# Fitting a minibinder to ribosomal protein uS8

An arginine projects from a strand of the target, small ribosomal subunit protein uS8, offering a positive charge to acidic partners and a long flank to aromatic ones. A 63-residue minibinder lies across it. All structures and binding effects described here come from computation, and none is measured.

Target sequence: MRLDPLSDALSAIKNAEMVGKKEIYVSPTSKVLGHTLRILKEYGYIEDYEYIENHRGGIYKIMLRGRIHNIGRVKPPIPVKWREIELLERRFLPAYTMGLLIITTPKGILSNEEAKKERIGGRIIAYVY

Starting binder: EPDPYDGLTPEQLDVVYDLFELAVEHEGEPVSFEEFARQNGFSDAMIALYHEVMRQYFAKKAQ

Computed backbone of the complex, before any changes:
Amino acid sequence: MRLDPLSDALSAIKNAEMVGKKEIYVSPTSKVLGHTLRILKEYGYIEDYEYIENHRGGIYKIMLRGRIHNIGRVKPPIPVKWREIELLERRFLPAYTMGLLIITTPKGILSNEEAKKERIGGRIIAYVY
Amino acid sequence: EPDPYDGLTPEQLDVVYDLFELAVEHEGEPVSFEEFARQNGFSDAMIALYHEVMRQYFAKKAQ
Repeated sequence: MRLDPLSDALSAIKNAEMVGKKEIYVSPTSKVLGHTLRILKEYGYIEDYEYIENHRGGIYKIMLRGRIHNIGRVKPPIPVKWREIELLERRFLPAYTMGLLIITTPKGILSNEEAKKERIGGRIIAYVY
Repeated sequence: EPDPYDGLTPEQLDVVYDLFELAVEHEGEPVSFEEFARQNGFSDAMIALYHEVMRQYFAKKAQ
């Protein structure tokens, strides 16, 4: 049915990291994907990303650095209250201080640490470690 | 502290969570969020629920 740019991009990142590629291109894009890439860069999981306008939904160029062991889409997204975020970290992430959950919240797309700081819940849409 | 999600049914939570994601996709669109949501199949009642949850979150955070 409809394409899922987030799922497709995360799969492409995972495959590229497994074979040691340094950059990939993904299309089409979405705002959710863009915010996910912002968070991955902020936490050092990717080197950088760049939006390229092609007037057909856009392209992200993603520069990889070999820091991702695993990354994936959580579908269907899992609802979580802010007090429950640490419980879900144990479910998806290998250690307390390792990895990220990506969460859709009333304040936009946040990491698990940002959501706990803001004391705001949402739905978990992705993980990375 | 109270959670604006308390008291919502699972169905209402699904609607609200879907609208949170839609609001992210609404960024930069010239149409109002309400019209964007209607175009994506959300009823006025669903939109009102979303706004109530948003109001509770941002009213508390403004304190």

That arginine, target Arg123, initially meets Tyr17, Asp18 and Glu21 on the binder's first helix. Each round makes substitutions in the template, meaning the best binder so far. Substituted residues always belong to the binder, and the residues they contact belong to the target.

## Round 1

Problem. Loop residue Tyr5 hydrogen-bonds to the backbone of target Gly121. Glu25, in helix 1, lies against Ser30 and hydrogen-bonds to the backbone of Lys31 and Val32. Does changing tyrosine 5 to methionine and glutamate 25 to tryptophan weaken the predicted interaction?

Solution. Yes, it weakens, and the template stays. The variant cannot be placed reliably on the target. Methionine lacks the hydroxyl and tryptophan the carboxylate, so lost backbone hydrogen bonds are a plausible cause.

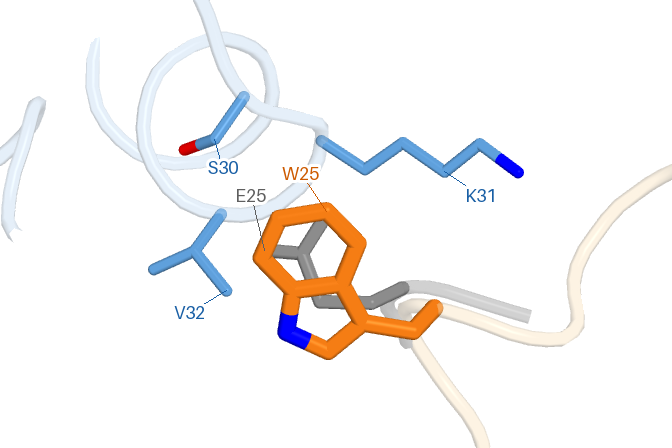
Glutamate 25 to tryptophan, with the old side chain gray, the new one orange, and target Ser30, Lys31 and Val32 blue. Here and below, any dashes link polar atoms that lie close in one sampled model; the discussion ignores those that don't recur across predictions.

## Round 2

Problem. In helix 1, Tyr17 rests on target Pro79, Gly122 and Arg123, Asp18 forms a salt bridge with Arg123, and Phe20 covers Thr105 and Pro106. Evaluate tyrosine 17 to threonine, aspartate 18 to glutamate and phenylalanine 20 to tryptophan: better binder, worse binder, or equivalent?

Solution. A worse binder is predicted, with no dependable binding geometry. Threonine may leave a gap, while the larger glutamate and tryptophan may crowd their partners.

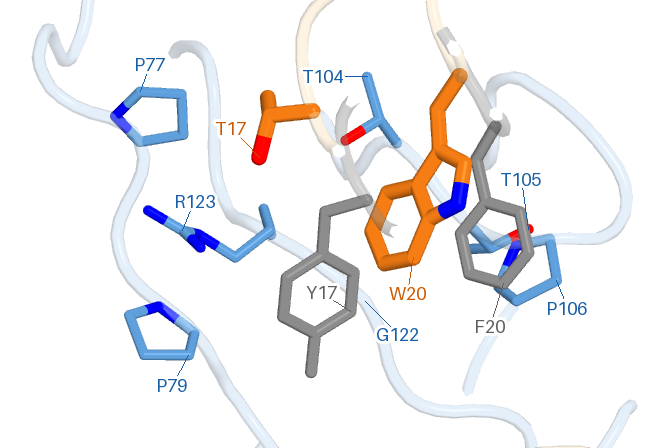
Phenylalanine 20 to tryptophan and tyrosine 17 to threonine, near target Pro79, Pro106 and Arg123.

## Round 3

Problem. Loop residue Pro4 has no lasting target contact, and Phe20 covers Thr105 and Pro106. Could you say whether proline 4 to isoleucine with phenylalanine 20 to leucine tends to improve or spoil binding?

Solution. The pair tends to improve predicted binding, and both enter the template. Leu20 keeps the same partners and Ile4 joins it on Pro106, suggesting a better nonpolar fit around that ring. Elsewhere, binder Glu1 reaches Trp82 and Arg119, Tyr5 replaces Tyr17 on Pro79, Asp6 loses its salt bridge to Lys81, and Met54 leaves Pro106.

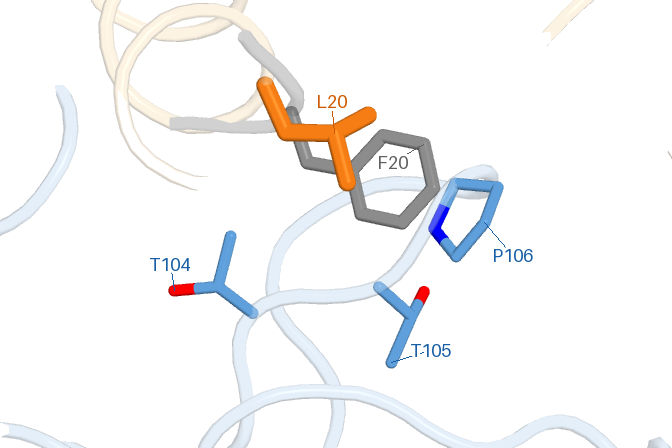
Phenylalanine 20 to leucine, beside target Thr104, Thr105 and Pro106.

## Round 4

Problem. Val15 in helix 1 and Ala45 in helix 3 have no persistent partners, while Phe58 in helix 3 leans on target Pro106 and Lys107. Evaluate the effect on affinity of valine 15 to isoleucine, alanine 45 to glutamate and phenylalanine 58 to arginine.

Solution. Predicted affinity increases, and all three are kept. None of the new side chains holds on to the target, so their contacts do not explain the gain. The binder may settle differently: Tyr5 returns from Pro79 to its Gly121 hydrogen bond, Tyr17 regains Pro79, and Glu1 no longer lies against Trp82 and Arg119.

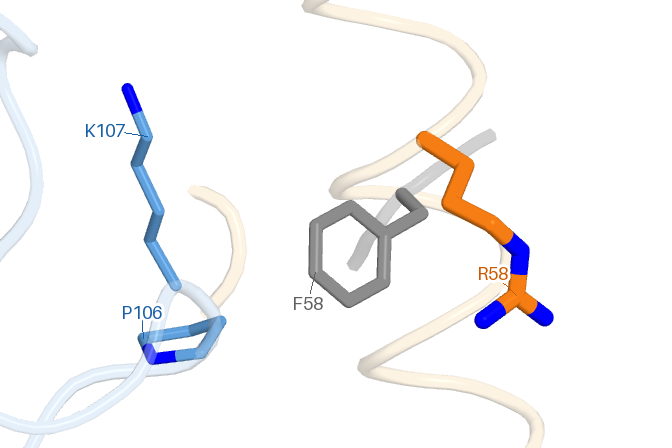
Phenylalanine 58 to arginine, with target Pro106 and Lys107.

## Round 5

Problem. Ile4 grazes target Pro106, and Glu21 pairs with Arg123. Loop residue Glu27 hydrogen-bonds to His35 and, through its own backbone, to Lys31. Does changing isoleucine 4 to methionine, glutamate 21 to glutamine and glutamate 27 to isoleucine weaken the interaction?

Solution. Yes, the modelled interaction weakens greatly, and the binder's placement becomes uncertain. Removing negative charges that face a basic surface is a likely cause, though Met4 may contribute.

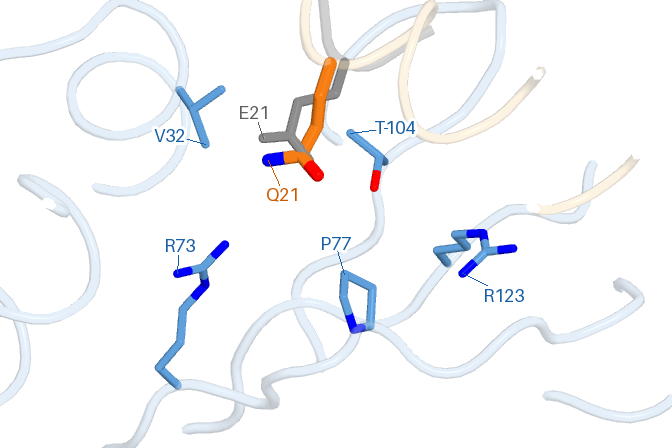
Glutamate 21 to glutamine, near target Val32, Thr104 and Arg123.

## Round 6

Problem. Terminal Glu1 forms a salt bridge with target Arg119, as Glu21 does with Arg123. Lys60, in helix 3, hydrogen-bonds to the Arg119 backbone. Evaluate glutamate 1 to asparagine, glutamate 21 to aspartate and lysine 60 to arginine: better, worse, or equivalent?

Solution. A far worse binder is predicted. The Asn1 backbone bonds to Arg83, and Arg60 finds no stable partner. Asp21 keeps the salt bridge and adds a hydrogen bond to Thr104, but binder Glu25 loses its packing against Val32. The shorter acid may pull helix 1 out of position, or releasing Arg119 may be the cost.

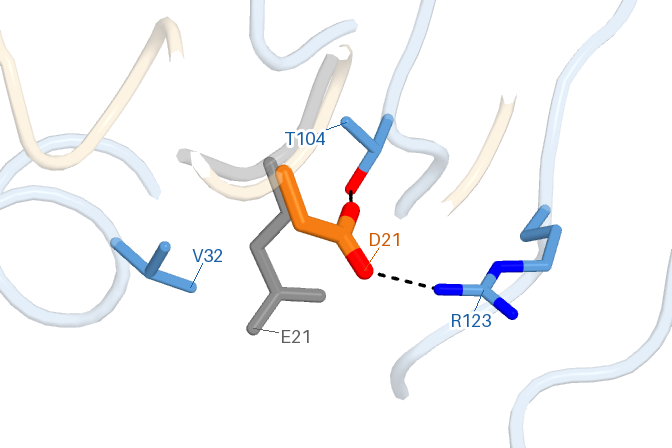
Glutamate 21 to aspartate, with target Val32, Thr104 and Arg123.

## Round 7

Problem. Tyr5 touches target Pro106 and bonds to Gly121, Glu21 pairs with Arg123, and Glu27 meets Lys31 and His35. Would you expect tyrosine 5 to phenylalanine, glutamate 21 to lysine and glutamate 27 to methionine to improve or spoil binding?

Solution. They spoil predicted binding severely, leaving no trustworthy arrangement of the complex. Lysine probably repels Arg123, and the other substitutions remove hydrogen-bonding groups.

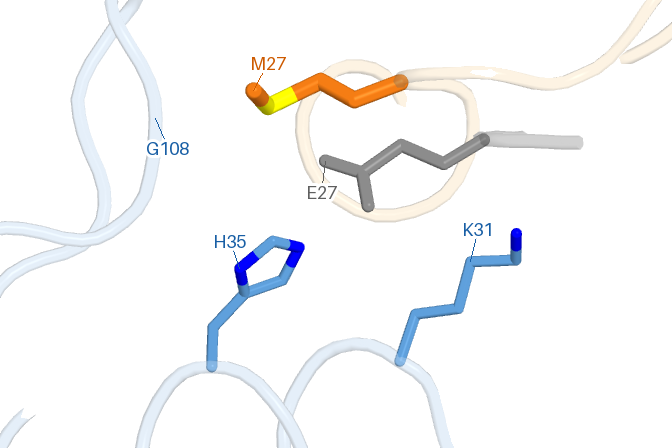
Glutamate 27 to methionine, near target Lys31, His35 and Gly108.

## Round 8

Problem. Tyr5 bonds to target Gly121, Glu25 bonds to Ser30 and the backbone of Lys31 and Val32, and loop residue Glu29 brushes Lys31. Evaluate the effect on affinity of tyrosine 5 to leucine, glutamate 25 to arginine and glutamate 29 to tyrosine.

Solution. Computed affinity drops sharply, and the new contacts cannot be assigned. Target Lys31 and Val32 begin a helix, where exposed backbone NH groups welcome a carboxylate. Glu25 probably caps that helix, a role arginine is ill suited to fill.

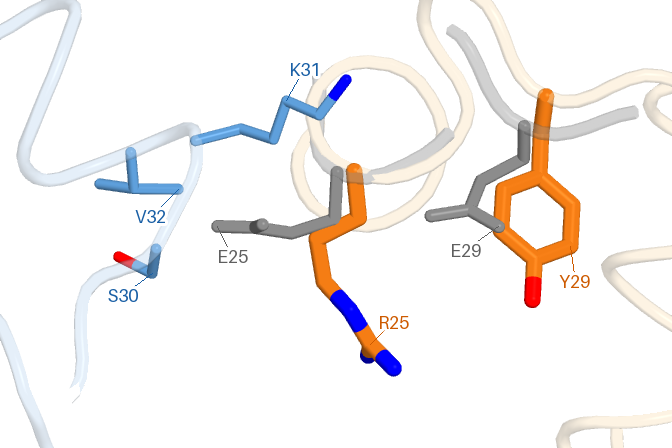
Glutamate 25 to arginine and glutamate 29 to tyrosine, beside target Ser30, Lys31 and Val32.

## Round 9

Problem. Tyr5 bonds to target Gly121, Glu25 holds Ser30 through Val32, and Tyr57 in helix 3 lies over Pro106 and Ile120. Does changing tyrosine 5 to serine, glutamate 25 to glutamine and tyrosine 57 to asparagine weaken the interaction?

Solution. Yes, it is predicted to be much weaker, with no clear docking position. Glutamine preserves length without charge, hinting that shape alone is insufficient, but losing both aromatic rings could equally explain the result.

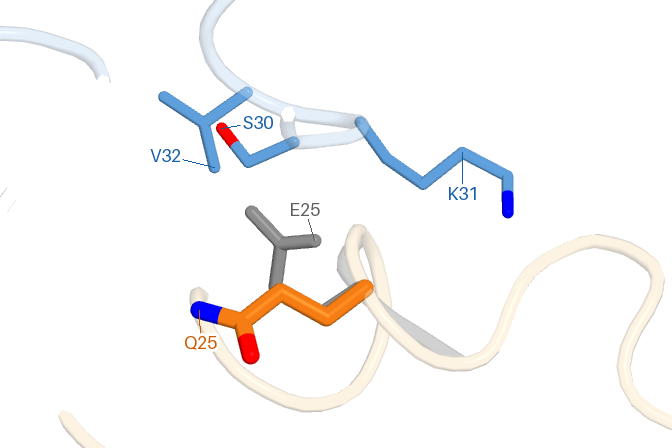
Glutamate 25 to glutamine, with target Ser30, Lys31 and Val32.

## Round 10

Problem. Asp18 pairs with target Arg123, and Glu27 engages Lys31 and His35. Evaluate aspartate 18 to glutamate with glutamate 27 to leucine: better binder, worse binder, or equivalent?

Solution. Far worse, according to the prediction, which cannot seat the binder convincingly. Leucine's side chain cannot hydrogen-bond to His35, and a longer acid at position 18 may misalign the salt bridge. Either could be responsible.

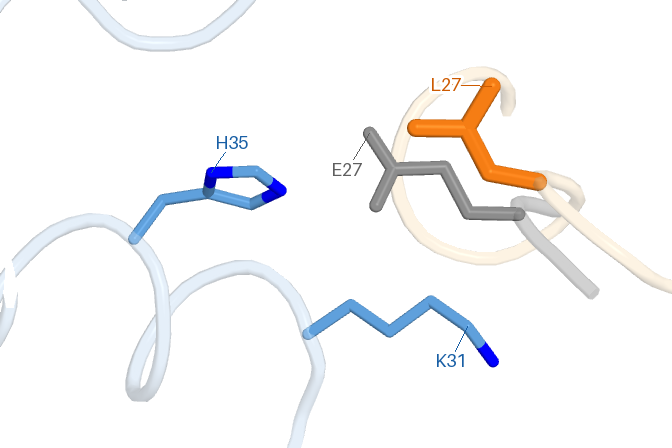
Glutamate 27 to leucine, beside target Lys31 and His35.

## Round 11

Problem. Glu25 holds the start of the target helix at Lys31 and Val32, while Glu27 reaches His35 a turn later. Please judge whether glutamate 25 to tyrosine with glutamate 27 to serine tends to improve or spoil binding.

Solution. The pair badly spoils predicted binding, and no reliable complex emerges. Both replacements carry hydroxyls, so polarity alone appears inadequate. This helix seems to favor glutamate's charge and reach at one or both positions.

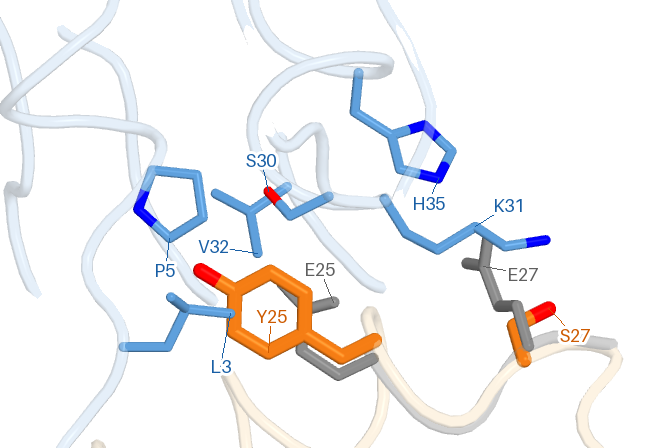
Glutamate 25 to tyrosine and glutamate 27 to serine, near target Ser30, Lys31, Val32 and His35.

## Round 12

Problem. Glu1 pairs with target Arg119, Leu20 covers Thr105 and Pro106, and Lys60 bonds to the Arg119 backbone. Evaluate the effect on affinity of glutamate 1 to aspartate, leucine 20 to histidine and lysine 60 to aspartate.

Solution. Predicted affinity decreases steeply. Asp1 pairs with Arg83 instead, Asp60 has no lasting contact, and binder Tyr5 loses its Gly121 hydrogen bond. His20 keeps leucine's partners, but burying a polar ring against proline may cost more in lost hydration than it returns.

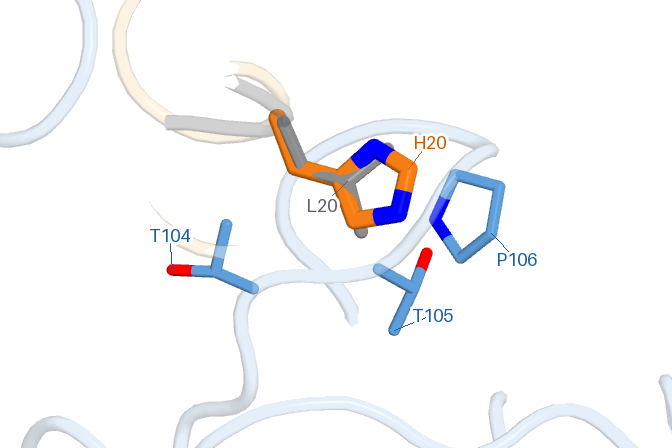
Leucine 20 to histidine, with target Thr104, Thr105 and Pro106.

## Round 13

Problem. In helix 3, Met46 and Gln56 make no sustained target contact, while Lys60 bonds to the Arg119 backbone. Does changing methionine 46 to glutamine, glutamine 56 to arginine and lysine 60 to methionine weaken the interaction?

Solution. No, the modelled interaction tightens, and all three join the template. Met60 lightly brushes Glu118, Arg119 and Ile120, while Gln46 and Arg56 remain unengaged. Removing a positive charge near Arg119 might help, but these faint contacts leave the gain largely unexplained.

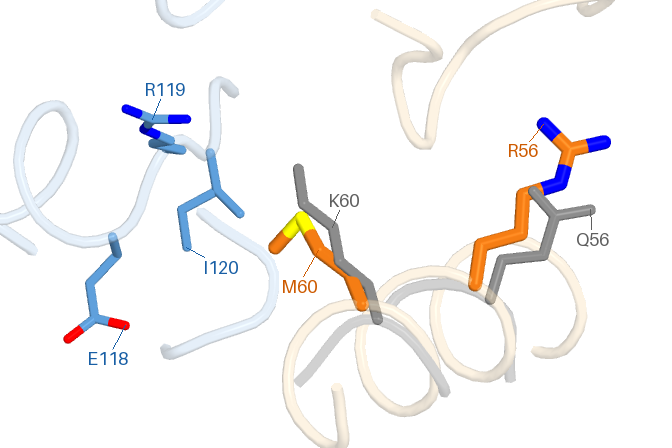
Lysine 60 to methionine and glutamine 56 to arginine, with target Glu118, Arg119 and Ile120.

## Round 14

Problem. Leu20 covers target Thr105 and Pro106, Glu27 bonds to His35, and Tyr57 spans Pro106 and Ile120. Evaluate leucine 20 to isoleucine, glutamate 27 to tyrosine and tyrosine 57 to leucine: better, worse, or equivalent?

Solution. A much worse binder is predicted. Ile20 and Leu57 retain the old partners, and Leu57 adds Lys107. However, Tyr27 leaves His35 and only skims Lys31, and binder Ile4 comes off Pro106. The lost hydrogen bond and a poorer fit around the proline are both plausible causes.

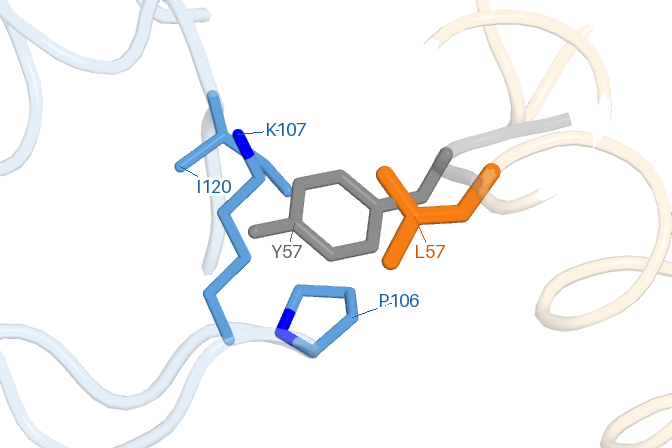
Tyrosine 57 to leucine, beside target Pro106, Lys107 and Ile120.

## Round 15

Problem. Asp18 and Glu21 pair with target Arg123, Glu21 also touches Val32, and Glu25 holds Ser30 through Val32. Could you say whether aspartate 18 to valine, glutamate 21 to threonine and glutamate 25 to arginine improve or spoil binding?

Solution. They spoil computed binding by a wide margin. Val18 and Thr21 make only glancing contact with Arg123, and Arg25 bonds to Lys31 solely through its own backbone. Losing the salt bridges together with the helix cap probably accounts for the decline.

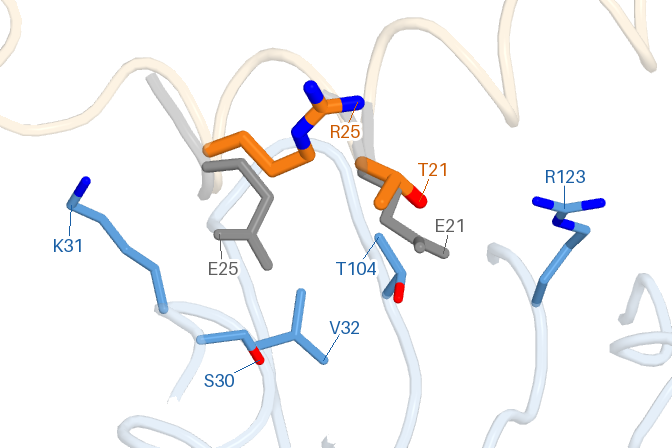
Glutamate 25 to arginine and glutamate 21 to threonine, near target Lys31, Val32 and Arg123.

## Round 16

Problem. Tyr17 rests on target Pro79, Gly122 and Arg123, Leu20 covers Thr105 and Pro106, and Met54 in helix 3 again touches Pro106. Evaluate the effect on affinity of tyrosine 17 to phenylalanine, leucine 20 to phenylalanine and methionine 54 to arginine.

Solution. Predicted affinity decreases. Phe17 keeps its partners, but Phe20 misses Thr105 and Arg54 disengages. Binder Tyr5 gains Pro106, while Glu1 loses its salt bridge to Arg119. That loss, or poorer aliphatic packing around Pro106, may be the reason.

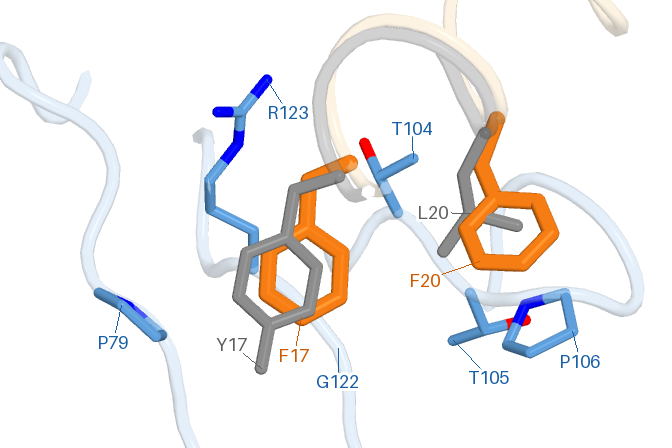
Tyrosine 17 to phenylalanine and leucine 20 to phenylalanine, with target Pro79, Pro106 and Arg123.

## What uS8 asks of a binder

The best design is the template from round 13, which also carries the substitutions of rounds 3 and 4. It is predicted to bind far better than the start.

Final binder: EPDIYDGLTPEQLDIVYDLLELAVEHEGEPVSFEEFARQNGFSDEQIALYHEVMRRYRAMKAQ

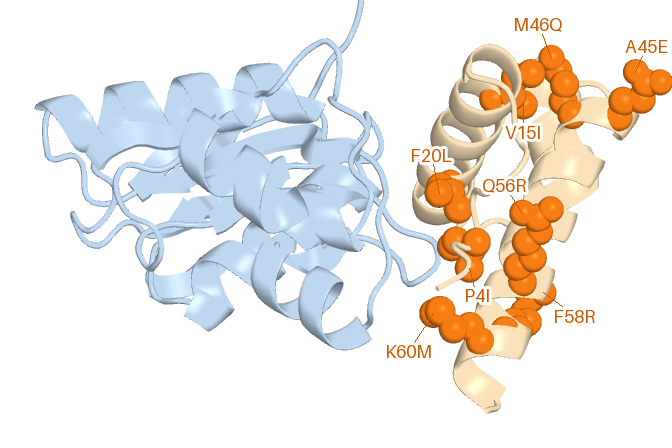
The final complex, with the target pale blue, the binder pale orange, and side chains that differ from the start as orange spheres.

Because substitutions always come in groups, preferences at single positions are inferences. The predictions favor an acidic binder face: Asp18 and Glu21 for target Arg123, Glu25 for the helix start at Lys31 and Val32, and Glu27 for His35.

They also favor nonpolar cover for target Pro106 from binder Ile4, Leu20, Met54 and Tyr57, a tyrosine at position 5 bonding to the Gly121 backbone, and an aromatic ring at position 17 against Pro79 and Arg123. Binder Val24 adds packing against Lys31, Val32 and Ile109, while Glu1 and Lys61 form salt bridges with target Arg119 and Glu118, respectively.

The predictions disfavor combinations that neutralize, reverse or resize the central acids, replace Tyr5, or put polar side chains in place of Leu20, Met54 or Tyr57.